User: The target is a sensor domain-containing protein from Mycolicibacterium.

Target sequence: MATATIVTAATPRGGTATPPPCASVADAGSATTFPPGFTGMSGMELHNPGDPNVWMVAYAVGYPGPQAAERIPAAATWASCANTAVTFTTDGQPPRQLAVGAVAPDKGTLAAVFTEPGRSCQHVLTTKVDVVIDVLACSPGGGTQAAELAKQIADKVS

Starting binder: KKKFTTKQLLLIIFESFLELYEILKEKKKKLNDDDDDDDDDDWQFFQILEYAEAKIKNYEKFNLKK

Reply: The structures and effects described here are model predictions, unverified by experiment.

User: What happens to binding in the F17→Y + F45→W variant?

Reply: It likely goes down. Binder Y17 keeps phenylalanine's contacts and hydrogen-bonds to the target's M44 and M56 backbone, while W45 adds target V54, W55 and a hydrogen bond to Q145. Burying a hydroxyl or fitting a larger ring may cost more than these gains repay.

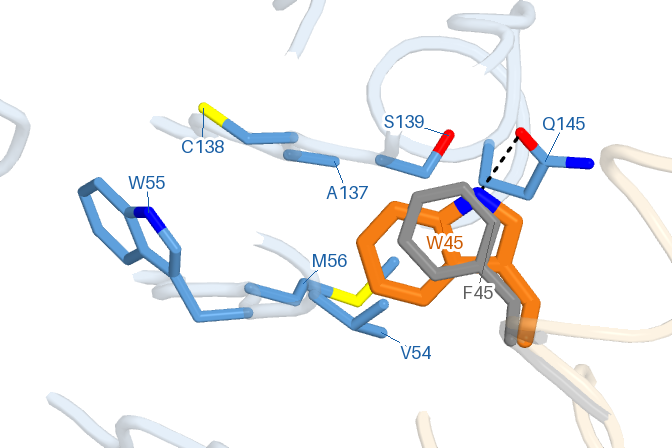
F45→W near target M56 and Q145, with the old side chain gray, the new one orange and target residues blue. Each close-up shows one of several predicted models, with close polar atoms joined by dashes; only those that persist from model to model count as bonds in the text.

User: Predict the outcome of K3→S + K55→F on complex formation.

Reply: It is predicted to be unaffected. Binder position 3 still touches target T39. F55 trades a hydrogen bond to the target's A4 backbone for contact with I6, T8 and M44, perhaps an even exchange.

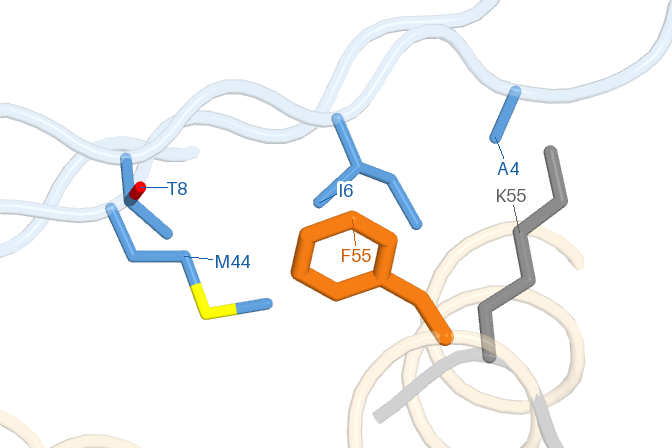
K55→F beside target A4, I6, T8 and M44.

User: Will D41→R + Y51→W let the binder engage the target more strongly?

Reply: No, likely about as strongly. Binder R41 hydrogen-bonds to the target's G141 backbone but leaves G142, and W51 swaps target A4 for N48. Both positions seem tolerant.

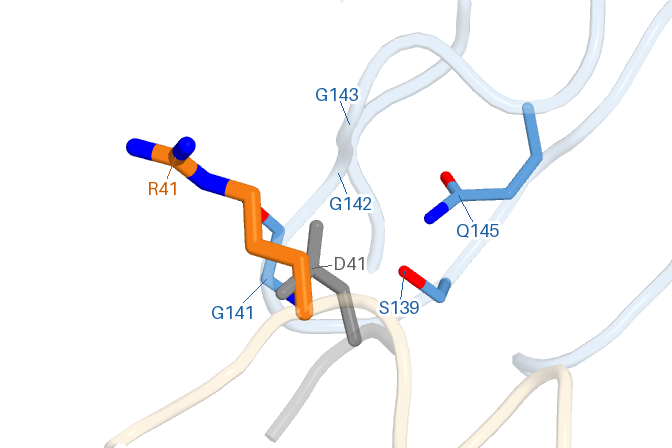
D41→R beside the target's G141–G143 loop.

User: If the F4→Y + K27→R variant were made, would it lose grip?

Reply: No, its predicted grip tightens. Binder Y4 keeps its ring against target V131 and V157 and adds hydrogen bonding to S158. K27 has no steady partner, whereas R27 forms a salt bridge with target E148. Either could explain the gain, and both enter the baseline.

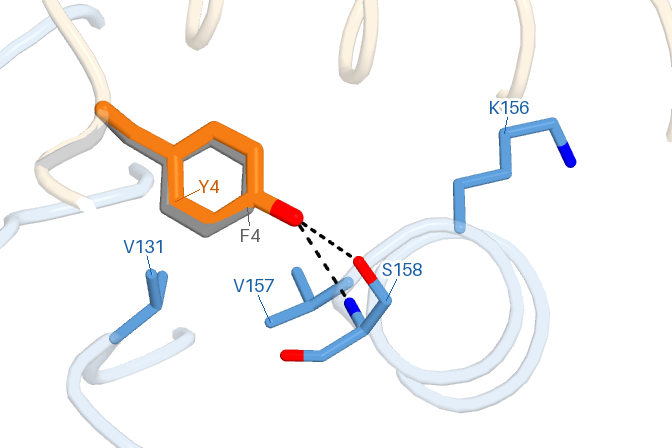
F4→Y with target V131, V157 and S158.

User: Thinking about L10→G + I13→L. Worth it?

Reply: Probably not; binding is predicted to fall. Binder G10 loses leucine's contact with target T8 and only grazes S42, and glycine tends to weaken helices. L13 gains target I153 but gives up M44 and Y59. The backbone hydrogen bond from binder T6 to target S42 also disappears.

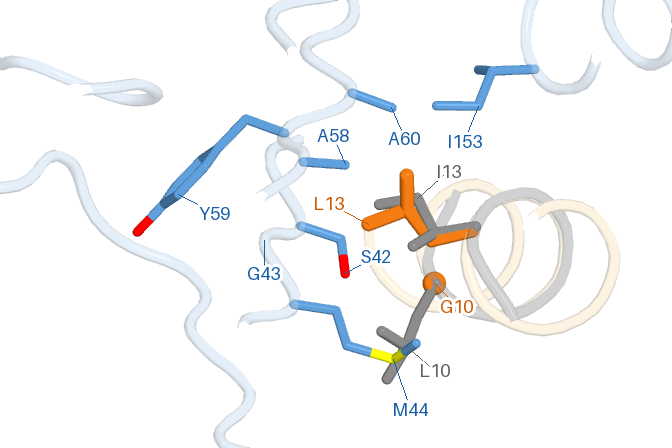
L10→G + I13→L near target S42, M44 and A60.

User: Is E15→D + D42→E something I'd regret ordering?

Reply: Not really; predicted binding is unchanged. Binder D15 still touches target K156. E42 loses the hydrogen bond to target Q145 and stays near the similarly charged E148, so that bond appears dispensable.

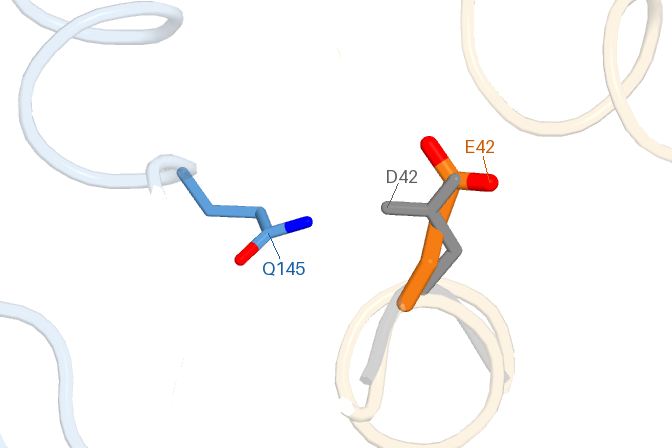
D42→E beside target Q145.

User: What does F17→W + D42→Q do to binding?

Reply: It likely goes down. Binder W17 meets the same hydrophobic pocket, target M44, L46, M56, A58 and L149, but may crowd it. Q42 removes the like-charge pairing with target E148 and loses the Q145 hydrogen bond. The previous design tolerates losing that bond, so tryptophan is the likelier cause.

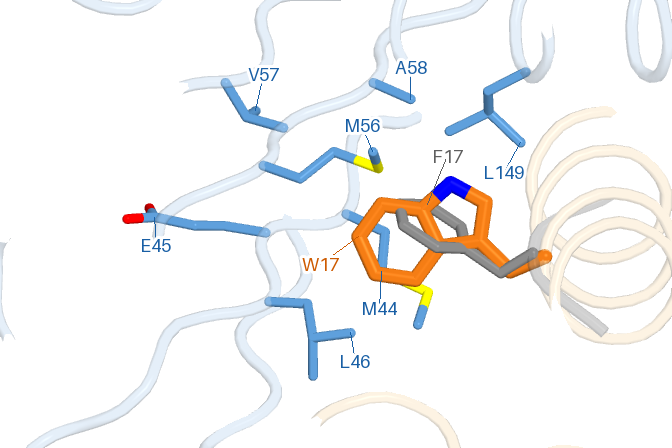
F17→W among target M44, L46, M56, A58 and L149.

User: How would F17→P + R27→L affect complex formation?

Reply: It is predicted to be strongly disfavoured. The binder has no reliable placement, so its new contacts are unknown. Proline removes the pocket-filling ring and probably disrupts the first helix, while leucine cannot form a salt bridge with target E148.

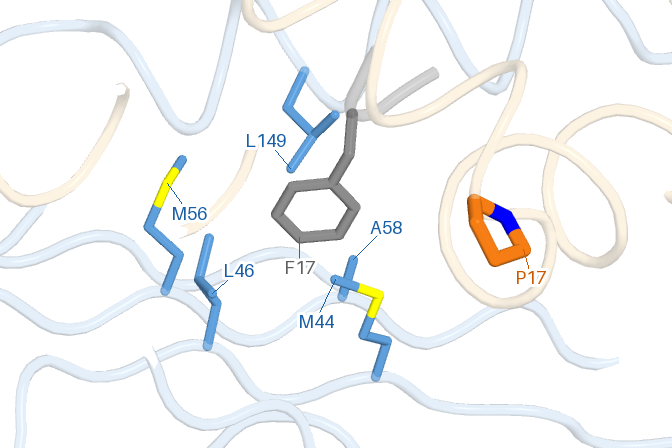
F17→P laid onto the baseline's pose, near target M44, L46 and M56.

User: Will D41→N + L49→A strengthen engagement?

Reply: No, it is expected to weaken. Binder N41 gains a hydrogen bond to target S139 and keeps one to the G142 backbone, but loses the one to G141. A49 no longer reaches target L46, and binder F17 loses target A58. Since position 41 tolerates arginine, the missing leucine bulk may matter more.

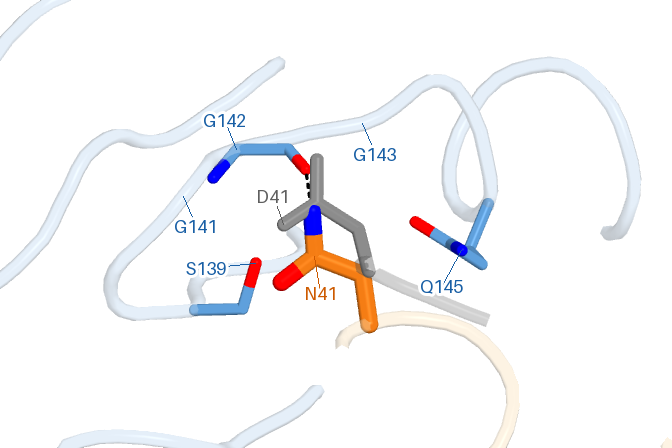
D41→N near target S139, G141 and G142.

User: Would D41→P + Y51→K loosen the grip?

Reply: No, it is predicted to tighten. Binder P41 lies against the target's G141–G143 loop without aspartate's hydrogen bonds, while binder Q44 gains bonds to target S139 and the G141 backbone. Proline may steady this early part of the second helix. K51 keeps target T3 but drops A4. Their contributions cannot be separated, and both join the baseline.

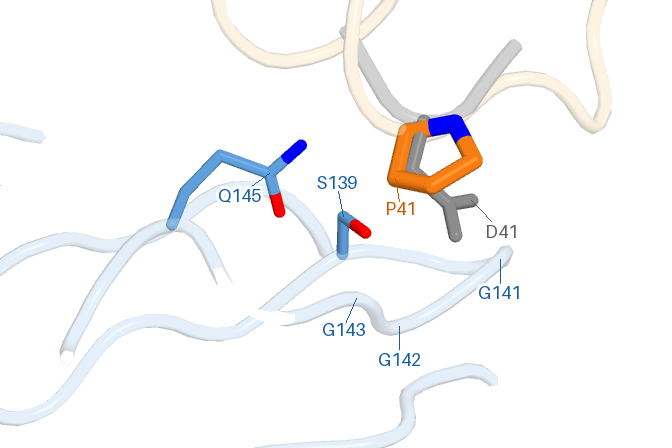
D41→P near target S139 and G141–G143.

User: Considering E19→D + Y59→I. Worth it?

Reply: Not for binding; no change is expected. Binder D19 keeps target Q152 and adds a salt bridge to K156. Binder I59 touches target I6, where tyrosine only brushes T8. These contacts don't explain why there is no gain.

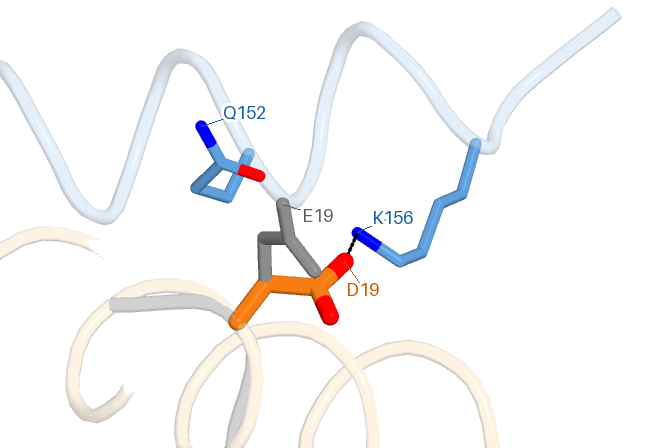
E19→D with target Q152 and K156.

User: Would I regret ordering L10→R + E15→M?

Reply: Probably; predicted binding gets worse. Like glycine, binder R10 loses target T8 and scarcely meets S42, and binder T6 again loses its backbone bond to S42. A long, charged side chain seems a poor substitute for leucine here. M15 still touches target K156, though without a complementary charge.

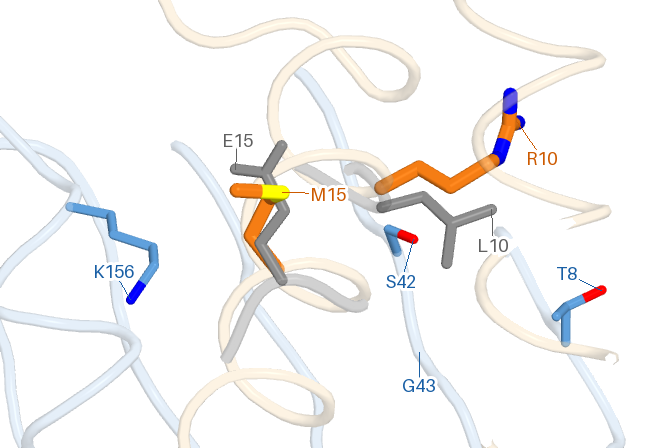
L10→R + E15→M near target T8, S42 and K156.

User: What happens to binding with K3→P + T6→K?

Reply: It likely stays put. Binder P3 rests on target T39, where lysine only skims P64 and D130. K6 loses threonine's hydrogen bond to the target's M41 backbone, and binder Y4 loses a bond to target S158. The backbone bond from position 6 to target S42 survives and may be the more important one.

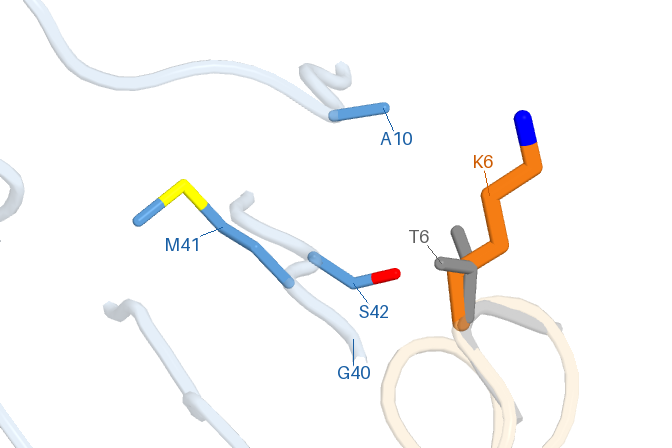
T6→K near target M41 and S42.

User: Predict the effect of I13→L + F17→M on the complex.

Reply: Its formation is predicted to be disfavoured. Binder L13 again gains target I153 and loses target Y59. M17 loses target L46 and A58, suggesting that a flexible chain fills the pocket less well than a flat ring.

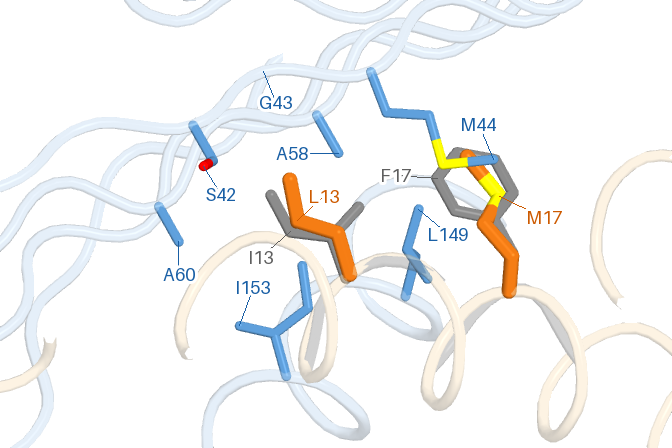
I13→L + F17→M among target M44, M56, A58 and I153.

User: Will E15→K + F17→M engage the target more strongly?

Reply: No, likely less strongly. This time binder M17 loses target M56 and A58. K15 stays against target K156, now with the same charge. Methionine is common to this design and the previous one, which points to it without isolating it.

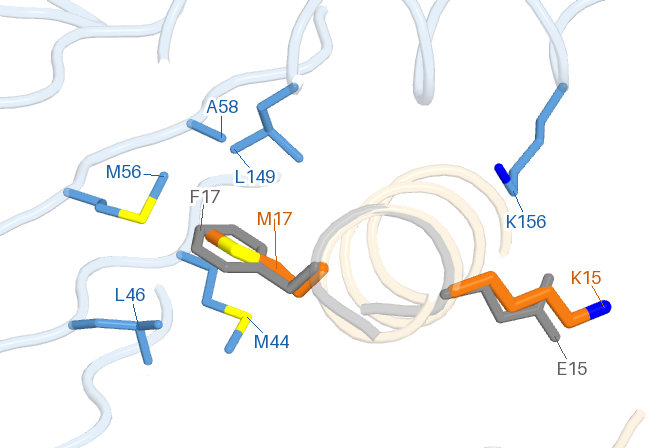
E15→K + F17→M near target M56, A58 and K156.

User: Would the L9→V + L10→V variant lose grip?

Reply: Yes, its grip is expected to loosen. Binder V9 loses target G40, M41 and V131 and only brushes S42 and A60. V10 keeps target T8 but loses S42, and binder T6's backbone bond to S42 goes too. Valine is probably too short here, and it favours helices less than leucine does.

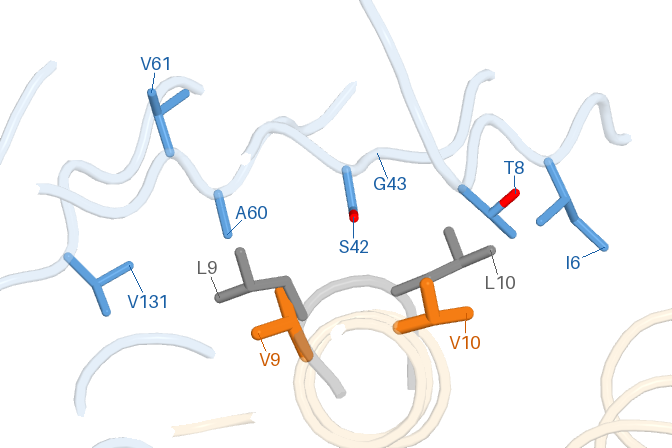
L9→V + L10→V near target T8, S42, A60 and V131.

User: Which design is best overall, and what does this target want?

Reply: The best predicted binder carries F4→Y + K27→R + D41→P + Y51→K: KKKYTTKQLLLIIFESFLELYEILKERKKKLNDDDDDDDDPDWQFFQILEKAEAKIKNYEKFNLKK

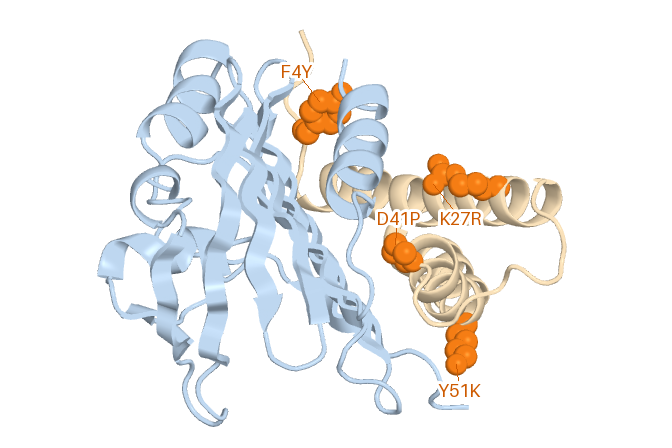
The final complex, with the target pale blue, the binder pale orange and side chains changed from the start as orange spheres.

The predictions favour a hydrophobic core against the target's strands, though the mutations come in pairs, so single-position preferences are inferences. Binder F17 suits the pocket of target M44, L46, M56, A58 and L149. Keep binder L9, L10 and I13 over the target surface around S42 and A60, F45 against target M56 and A137–S139, and probably L49.

Around that core, they favour binder Y4 reaching target S158, R27 pairing with target E148, and P41 against the target's glycine loop, together with K51. Binder positions 3, 6, 19, 42, 55 and 59 appear more forgiving.

Avoid larger, more polar or more flexible replacements for binder F17, and especially proline. Also avoid shortening L9 or L10, putting a charge at position 10, or disturbing position 6's backbone bond to target S42. Extra contacts alone do not ensure better predicted binding.